# Fitting an antibody to a mixed surface on trigger factor

A surface that mixes nonpolar side chains, exposed backbone and charged groups poses a chemical problem: a binder must cover the greasy parts while replacing the hydrogen bonds that polar groups lose with water. Here that surface belongs to the FKBP-type PPIase domain of trigger factor from Mycobacterium marinum, and the binder is an antibody Fv.

Target sequence: GDFISIDLSAAVDGEDVPNAAAEGLSHEVGSGRLIAGLDDAVVGLSVDESRVFTAKLAAGDHAGRDAEVTVTVKSVKERELP

Starting design: VH: QVQLQESGAGLVKPSETLSLTCGVAGGSPSTHLWSWIRQPPGKGLEWIGEIFNEFYANYNPSLKSRVTISVDTSKSQFSLKLSSVTAADTAVYYCARFNILFSDGEGRDYWGQGTLVTVSS VL: DIQMTQSPSILSASVGDRVTITCRASQSIGYHLAWYQQKPGKAPTLVIYDEIPDQSGVPSRFSGTESGTEFTLTISSLQPDDFATYYCQQVTIDMRTFGQGTKLEIK

In silico complex, binder last:
């Protein structure tokens, strides 16, 4: 349910993948959106904490390859309702 | 503010590949879900697919075997390729940035103006 | 595949009327539904996302509700600018299926 702002980066075989990076991405925890394994990786993280998890890239020169994805939680927000 | 503009050939021959580019101004294509949607003349909207960087791409199952969406962050562009087109692929094609959530009011979608692509038999 | 069935296909109404447009999902999608407005020759514009009005420029007369798999867009007092075609869209992770549309016409 909760919404978080996250940064993402990725590496394949230890080399950064510049086109697999995002800053300030809004994500609903538990939604299963965007990246497989992301919801599990953010469990228990505090603001400014990071975790590395493995995910397959879906596009680009590394499509189908496993990547080491680093997620950093930047903020936690509650969903606003009218 | 984010602005989107479709470009590409307006006429495509049957069996060839439809190819469109969406230029993105005022935002990076690497930070949101970027989508293609089409609308045959006089008909409803059909979602084609979406991309988020190299992490994630998802396509309408009815089109999945023929469609590729890609992003080029150095040119601030994302693209659509639809292979083996027929007259049924004649439509206005829209690119869009689709924001999934905002509790703080940042959840605005942005759409291009649309471009008609005609597949002539 | 999740199918989105919109009703009615055409709705005739007068300025000042309260109107409702319904969208039904073939399976549960929670509250993950968007409503778009489209005028002829223009791109669609977002009206409601996940039961939350798009906060930029959307008048308060637009509201969305859900009950089970049935979603309703309500316009509480129609204005001339509201005559358009309306689409629902399911916005779950694997599909973004649109309904077939409802044309709201002046009576």
């Amino acid at each position: 349910g909760d919404f978080i702002s996250i940064d993402l980066s990725a590496a394949v075989d230890g080399e950064d993948v510049p086109n697999a990076a995002a800053e300030g991405l809004s994500h609903e925890v538990g939604s299963g959106r965007l990246i497989a394994g992301l919801d599990d990786a953010v469990v228990g993280l505090s603001v400014d904490e990071s975790r590395v998890f493995t995910a397959k890239l879906a596009a680009g020169d590394h499509a189908g390859r496993d990547a080491e994805v680093t997620v950093t939680v930047k903020s936690v927000k509650e969903r606003e309702l009218p | 503010q984010v602005q989107l503009q479709e470009s590409g050939a307006g006429l495509v021959k049957p069996s060839e590949t439809l190819s469109l580019t969406c230029g993105v101004a005022g935002g990076s294509p690497s930070t949101h879900l970027w989508s293609w949607i089409r609308q045959p003349p006089g008909k409803g909207l059909e979602w084609i697919g979406e991309i988020f960087n190299e992490f994630y791409a998802n396509y309408n199952p009815s089109l999945k075997s023929r469609v590729t969406i890609s992003v080029d962050t150095s040119k601030s562009q994302f693209s659509l390729k639809l292979s083996s087109v027929t007259a049924a692929d004649t439509a206005v094609y829209y690119c869009a940035r689709f924001n999934i959530l905002f509790s703080d009011g940042e959840g605005r979608d942005y759409w291009g103006q649309g471009t008609l692509v005609t597949v002539s038999s | 595949d999740i199918q989105m069935t919109q009703s009615p296909s055409i709705l005739s109404a007068s300025v000042g009327d309260r109107v409702t447009i319904t969208c039904r999902a073939s399976q549960s999608i929670g509250y993950h539904l968007a409503w778009y407005q489209q005028k002829p020759g223009k791109a669609p514009t977002l009206v409601i996302y996940d039961e939350i009005p798009d906060q930029s420029g959307v008048p308060s007369r637009f509201s969305g509700t859900e009950s089970g798999t049935e979603f309703t867009l309500t316009i509480s007092s129609l204005q001339p600018d509201d005559f358009a075609t309306y689409y629902c869209q399911q916005v779950t992770i694997d599909m973004r299926t649109f309904g077939q549309g409802t044309k709201l016409e002046i009576k």

All structures and outcomes are computed rather than measured, with each effect drawn from a comparison of predicted interfaces. Numbering runs sequentially along each chain, and binder residues are marked heavy or light. Each design is built on the parent, the best design so far, and compared with it.

At the start, heavy F55 in CDR-H2 rests against target L8, A10, A20, I35, L57 and V69. Heavy L101 in CDR-H3 lies against target F3, S26, H27 and E28, while the light chain reaches target R33 and R79.

## Light Q55Y

What does an aromatic ring do at this CDR-L2 position?

Prediction: Light Q55Y leaves the modelled interaction about the same. Neither glutamine nor tyrosine keeps a contact with the target, and the parent stays.

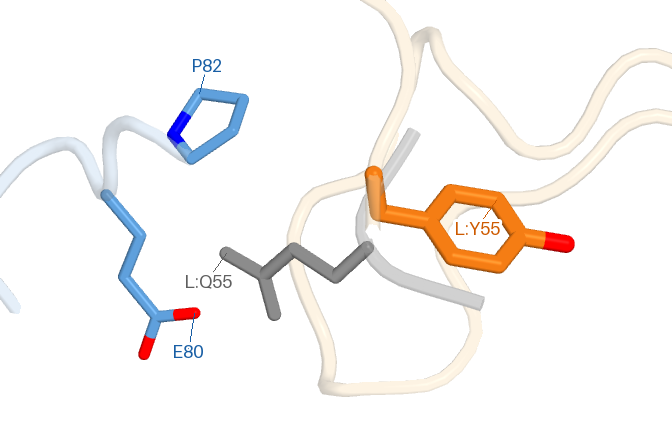
Light Q55Y, with the old side chain in gray, the new one in orange and target E80 and P82 in blue. Throughout, dashed lines are the polar contacts of just the one model drawn; some don't hold up in repeat predictions, and the text doesn't count them.

## Heavy F55V

Can valine stand in for phenylalanine in CDR-H2?

Prediction: With heavy F55V, the modelled interaction gets weaker. Valine is nonpolar but probably too short to span the patch around target L8, I35 and L57. The variant cannot be placed reliably, so this is an inference from the parent's contacts.

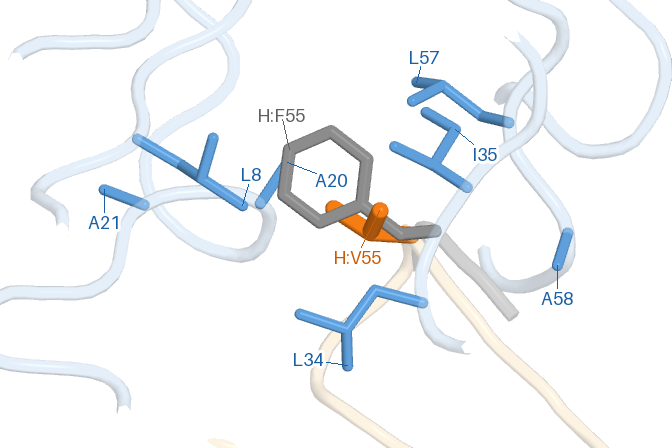
Heavy F55V among target L8, A20, I35 and L57.

## Heavy F55G/L101K

What happens when glycine and lysine replace two nonpolar residues?

Prediction: Heavy F55G/L101K weakens the modelled interaction. Glycine removes the ring from its patch, and lysine brings charge where leucine lay against target F3 and E28. The new pose is uncertain, and the two effects cannot be separated.

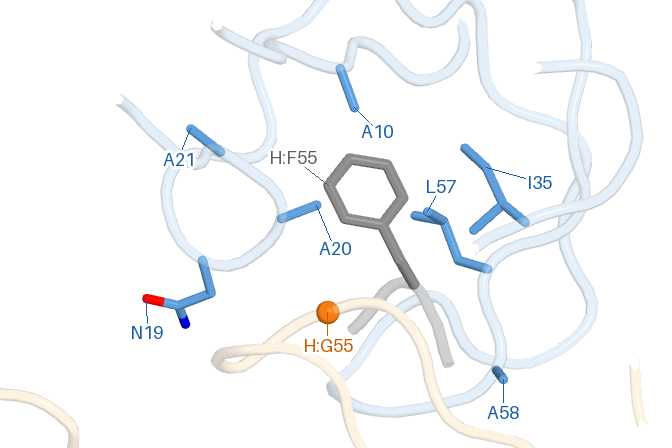
Heavy F55G with target A10, A20, I35 and L57.

## Heavy N53D/L101Y

How does an acid in CDR-H2 combine with a ring in CDR-H3?

Prediction: The modelled interaction is weaker for heavy N53D/L101Y. In the parent, heavy N53 hydrogen-bonds to the backbone of target A21. Aspartate lacks asparagine's donor group, and tyrosine needs more room than leucine, but without a dependable pose either explanation is tentative.

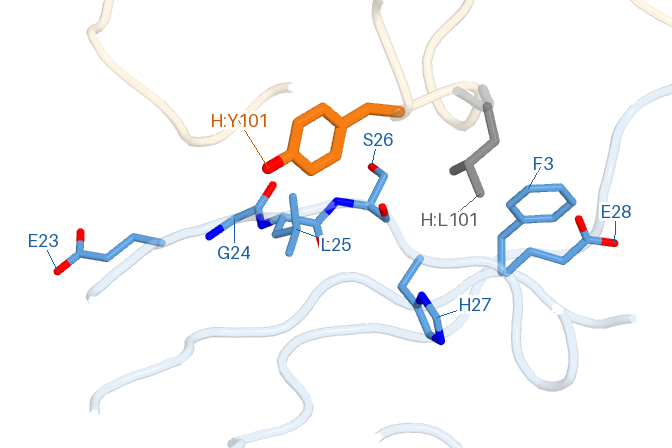
Heavy L101Y laid onto the parent's pose, with target F3, S26, H27 and E28.

## Light T92S

Does a methyl group in CDR-L3 matter?

Prediction: Light T92S makes little difference to the modelled interaction. Threonine only grazes target R33 and serine holds no contact, so there seems little to lose. The starting design remains the parent.

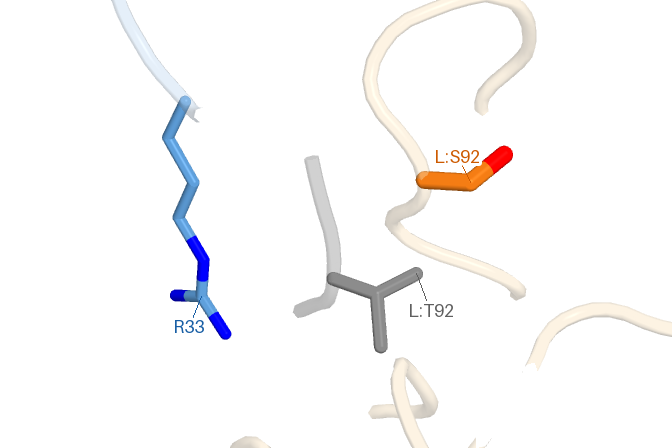
Light T92S with target R33.

## Heavy I100F and light I93R

What follows from trading two isoleucines for a ring and a positive charge?

Prediction: Heavy I100F and light I93R together make the modelled interaction stronger, and both are carried forward. Heavy I100 only brushes target R33 and L34, whereas the phenylalanine residue makes a backbone hydrogen bond with target R33. Light R93 lies against target G32 and R33, as isoleucine does.

Elsewhere, heavy F55 gains contact with target A21, and light Y31 loses its hydrogen bond to target R79. Neither edit can take the credit alone.

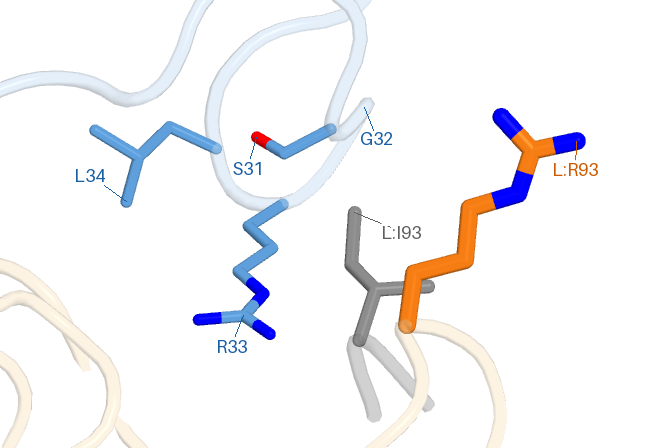
Light I93R with target S31, G32, R33 and L34.

## Heavy F55E

How does the site respond to glutamate in place of the CDR-H2 ring?

Prediction: Heavy F55E makes the modelled interaction much weaker. No reliable pose emerges. A carboxylate among target L8, I35 and V69 would probably shed water without finding a compensating partner.

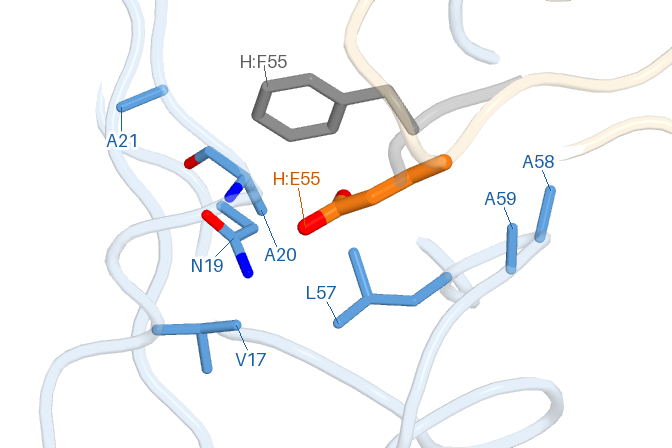
Heavy F55E laid onto the parent's pose, with target V17, A20 and L57.

## Heavy F55G

What does glycine do here as a single edit?

Prediction: The modelled interaction gets much weaker with heavy F55G. The variant's placement is unresolved, but glycine adds no charge, which suggests that losing the ring's packing is costly in itself. Extra loop flexibility may contribute.

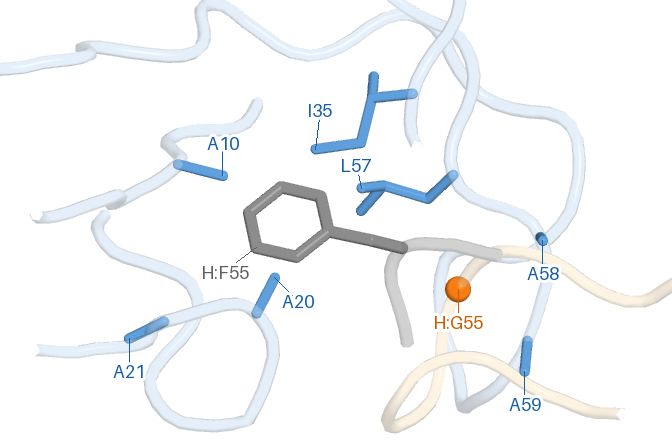
Heavy F55G laid onto the parent's pose, with target A10, I35 and L57.

## Heavy G107D

What if a CDR-H3 glycine becomes aspartate?

Prediction: Heavy G107D gives a much stronger modelled interaction and joins the parent. Neither residue holds a target contact, so the effect appears indirect. Light D50 gains a salt bridge with target R79, light H32 a hydrogen bond to target E28, and light T92 a backbone hydrogen bond with target R33. Aspartate may restrict the loop in a way that seats the light chain differently.

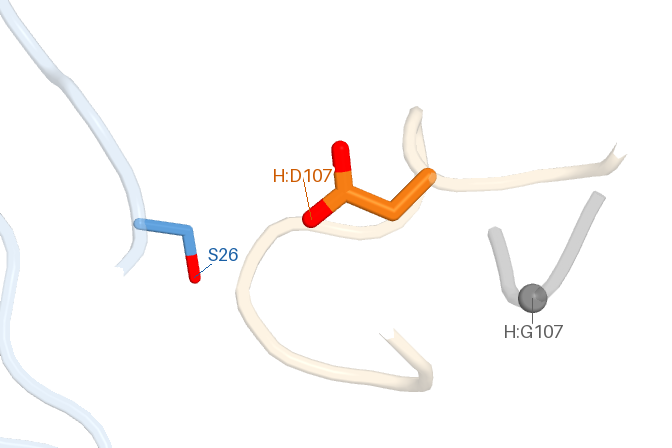
Heavy G107D with target S26, the old binder laid onto the new pose.

## Heavy S103E

What does another acid in CDR-H3 do?

Prediction: The modelled interaction is essentially unchanged by heavy S103E, so the edit is not kept. Serine skims target K77 and E80, while glutamate forms a salt bridge with target K77 and a hydrogen bond to target S26. The cost of taking these groups out of water may cancel the gain.

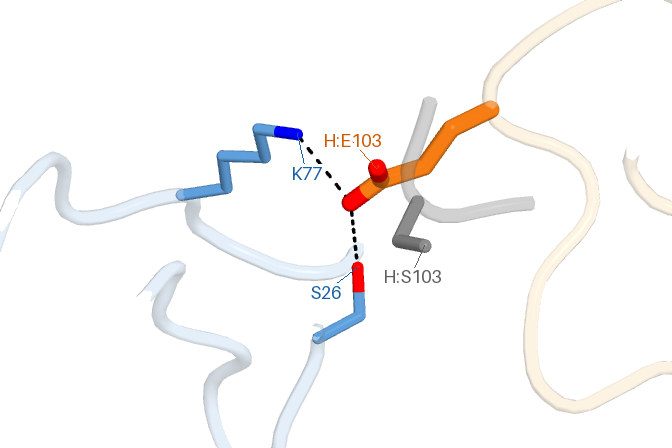
Heavy S103E with target S26 and K77, the old binder laid onto the new pose.

## Heavy I51V/L101M

How do two conservative nonpolar swaps fare?

Prediction: Heavy I51V/L101M yields a weaker modelled interaction. Valine loses a faint contact with target A59, and methionine trades leucine's now marginal contact with target F3 for one with target R79. Heavy N53 gains contact with target A20 as heavy F55 loses target A21. These small changes do not clearly explain the result.

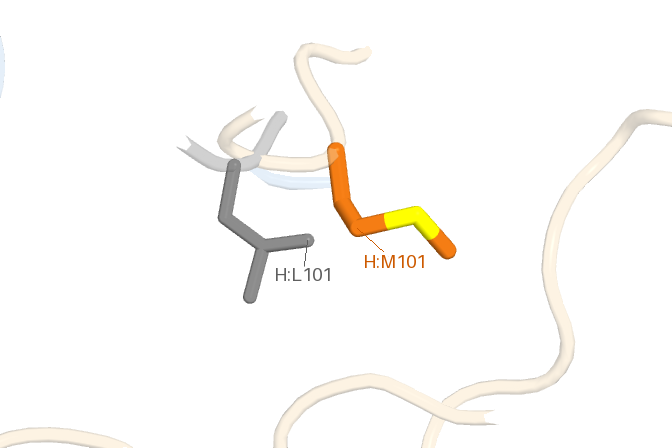
Heavy L101M, with no target residue near enough to draw.

## Heavy F55E

How does this glutamate fare in a parent carrying heavy D107?

Prediction: Heavy F55E again leaves the modelled interaction much weaker. The parent's ring covers the same nonpolar patch, now with target S9, and the variant has no trustworthy pose. The added light-chain contacts apparently cannot compensate.

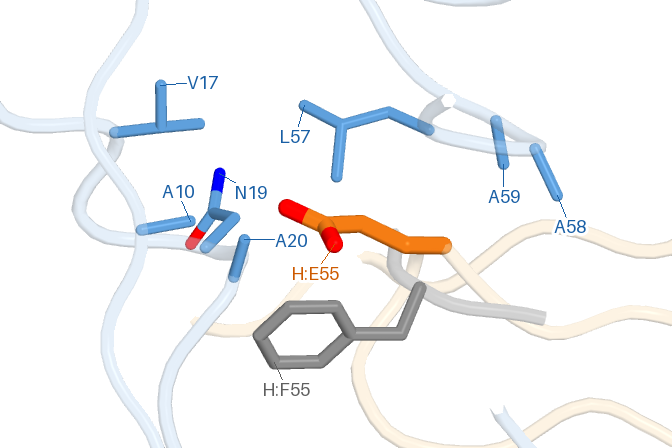
Heavy F55E laid onto the parent's pose, with target A10, A20 and L57.

## Heavy F102Y and light D50I

What comes of adding a hydroxyl to one chain and removing an acid from the other?

Prediction: With heavy F102Y and light D50I, the modelled interaction holds about level, and the parent stays. Phenylalanine leans on target R79, whereas tyrosine meets target F3 and E80 and makes a backbone hydrogen bond with target S26. Light D50I removes the salt bridge to target R79. Gains and losses may balance.

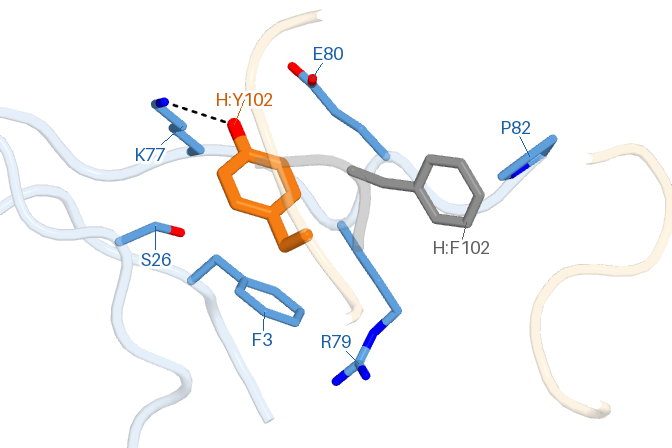
Heavy F102Y with target F3, S26, R79 and E80.

## Light Q55L

What does leucine do in place of this CDR-L2 glutamine?

Prediction: Light Q55L strengthens the modelled interaction and is carried forward. Neither residue has a lasting target contact. Elsewhere, heavy V71 and T73 gain backbone hydrogen bonds with target N19, and heavy N53 settles against target A20. The links from heavy E50 to target R33, heavy F55 to target A21 and light H32 to target E28 disappear.

The effect looks indirect, and the contacts do not explain why leucine helps when tyrosine, in an earlier parent, does not.

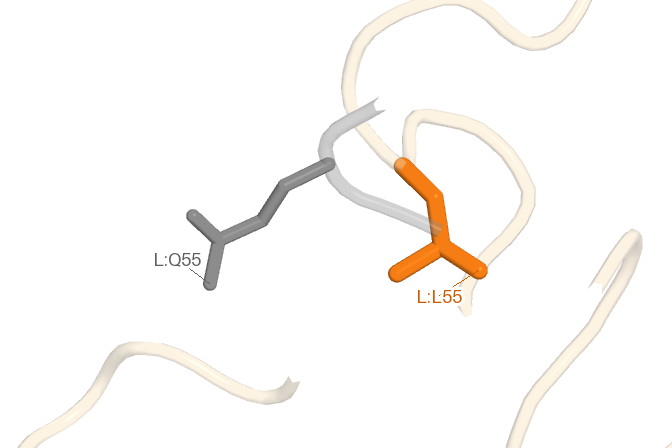
Light Q55L, the old binder laid onto the new pose, with no target residue near enough to draw.

## Heavy N53H/Y56R

How do histidine and arginine behave on either side of heavy F55?

Prediction: The modelled interaction becomes much weaker with heavy N53H/Y56R. Histidine bonds to the backbone of target N19 instead of A21. Arginine keeps tyrosine's contact with target L34 and bonds to the backbone of target R33. The pose shifts, however, parting heavy E54 from target N19 and heavy F55 from target L8. The new bonds may come at the expense of the loop's overall fit.

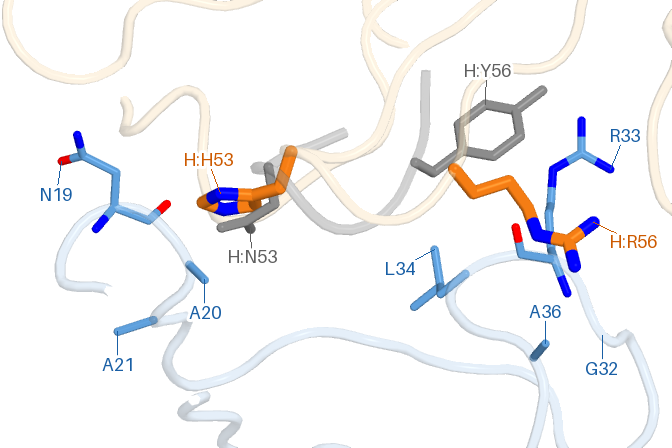
Heavy N53H/Y56R with target N19, A20, A21, R33 and L34.

## Heavy F55W/L101I

What results from a larger ring paired with an isomer of leucine?

Prediction: Heavy F55W/L101I greatly weakens the modelled interaction. Tryptophan stays on the patch and bonds to the backbone of target A20, but loses target L8. Isoleucine lacks the backbone hydrogen bond that heavy L101 now makes with target R33. As the pose moves, heavy N53 loses its bond to target A21, and heavy E54 and V71 lose backbone bonds to target N19. Either edit could be responsible.

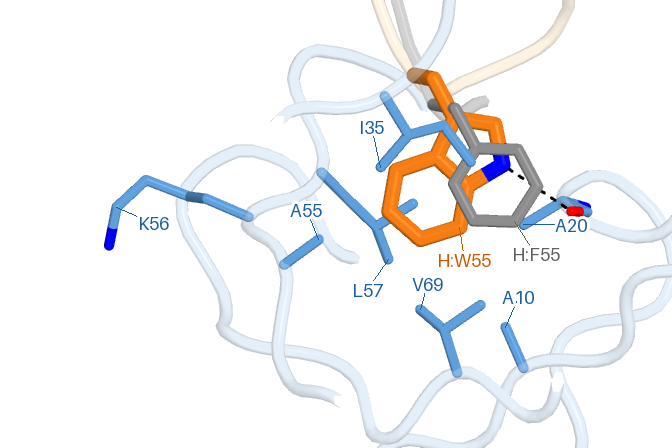
Heavy F55W among target A10, A20, I35, A55, L57 and V69.

## Heavy S30V/F55W

How does tryptophan fare alongside a valine in CDR-H1?

Prediction: Heavy S30V/F55W leaves the modelled interaction about where it is, and neither edit is kept. Tryptophan retains phenylalanine's packing partners, including target L8, and adds bonds to the backbone of target A20 and A58. Valine loses serine's slight touch on target A21 and A22. In the shifted pose, heavy T31 bonds to the backbone of target N19 and A21, perhaps offsetting lost heavy N53 contacts. Tryptophan can thus be accommodated in some settings.

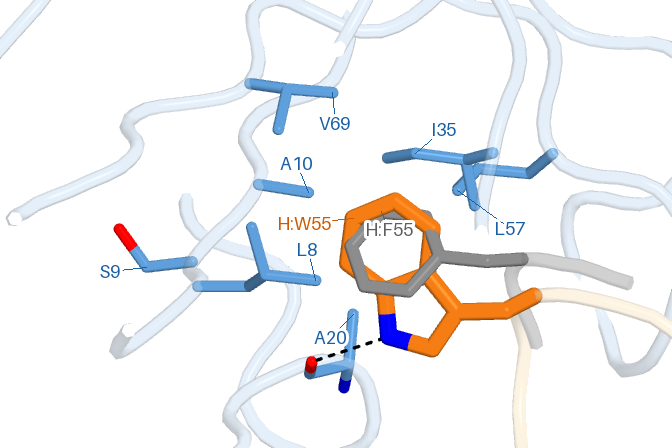
Heavy F55W among target L8, A10, A20, I35, L57 and V69.

## What this target wants from a binder

The best design carries heavy I100F/G107D and light Q55L/I93R. Its modelled interaction is much stronger than the starting design's, and its interface is predicted with moderate confidence.

Final sequence: VH: QVQLQESGAGLVKPSETLSLTCGVAGGSPSTHLWSWIRQPPGKGLEWIGEIFNEFYANYNPSLKSRVTISVDTSKSQFSLKLSSVTAADTAVYYCARFNFLFSDGEDRDYWGQGTLVTVSS VL: DIQMTQSPSILSASVGDRVTITCRASQSIGYHLAWYQQKPGKAPTLVIYDEIPDLSGVPSRFSGTESGTEFTLTISSLQPDDFATYYCQQVTRDMRTFGQGTKLEIK

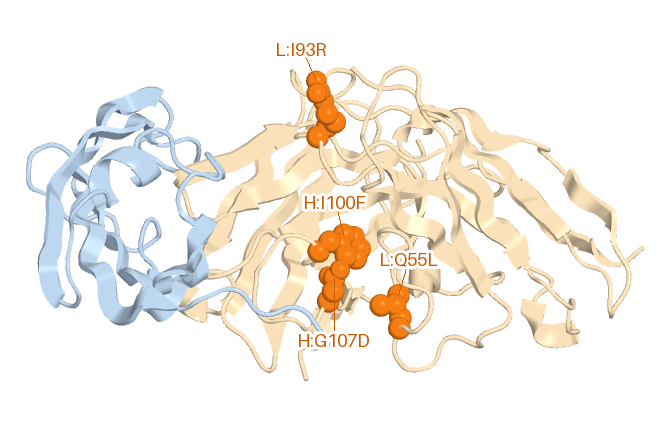
The whole final complex, with the target in pale blue, the binder in pale orange and side chains that differ from the start as orange spheres.

The predictions favor an interface centred on CDR-H2, with an aromatic side chain at heavy 55 covering target L8, A10, A20, I35, L57 and V69. Phenylalanine suits this patch, while tryptophan depends on its accompanying edit. Nearby, the rings of heavy F52 and Y56 cover target L34.

Around this core, they favor polar groups that pair with the target's loops. Heavy N53 bonds to the backbone of target A21, and heavy E54 pairs backbone to backbone with target N19, A58 and A59. Framework residues heavy V71 and T73 also hold target N19.

In CDR-H3, heavy L101 makes a backbone bond with target R33, heavy F102 meets target L34, and heavy S103 reaches target F3 and S26. Away from direct contact, the predictions favor aspartate at heavy 107 and leucine at light 55. Heavy F100 and light R93 are supported only as a pair.

The predictions argue against small or acidic residues at heavy 55. They also suggest caution at heavy N53, Y56 and L101, where every replacement accompanies a weaker modelled interaction, although none is tested alone. Above all, they favor preserving the fit of CDR-H2 over simply adding hydrogen bonds or salt bridges.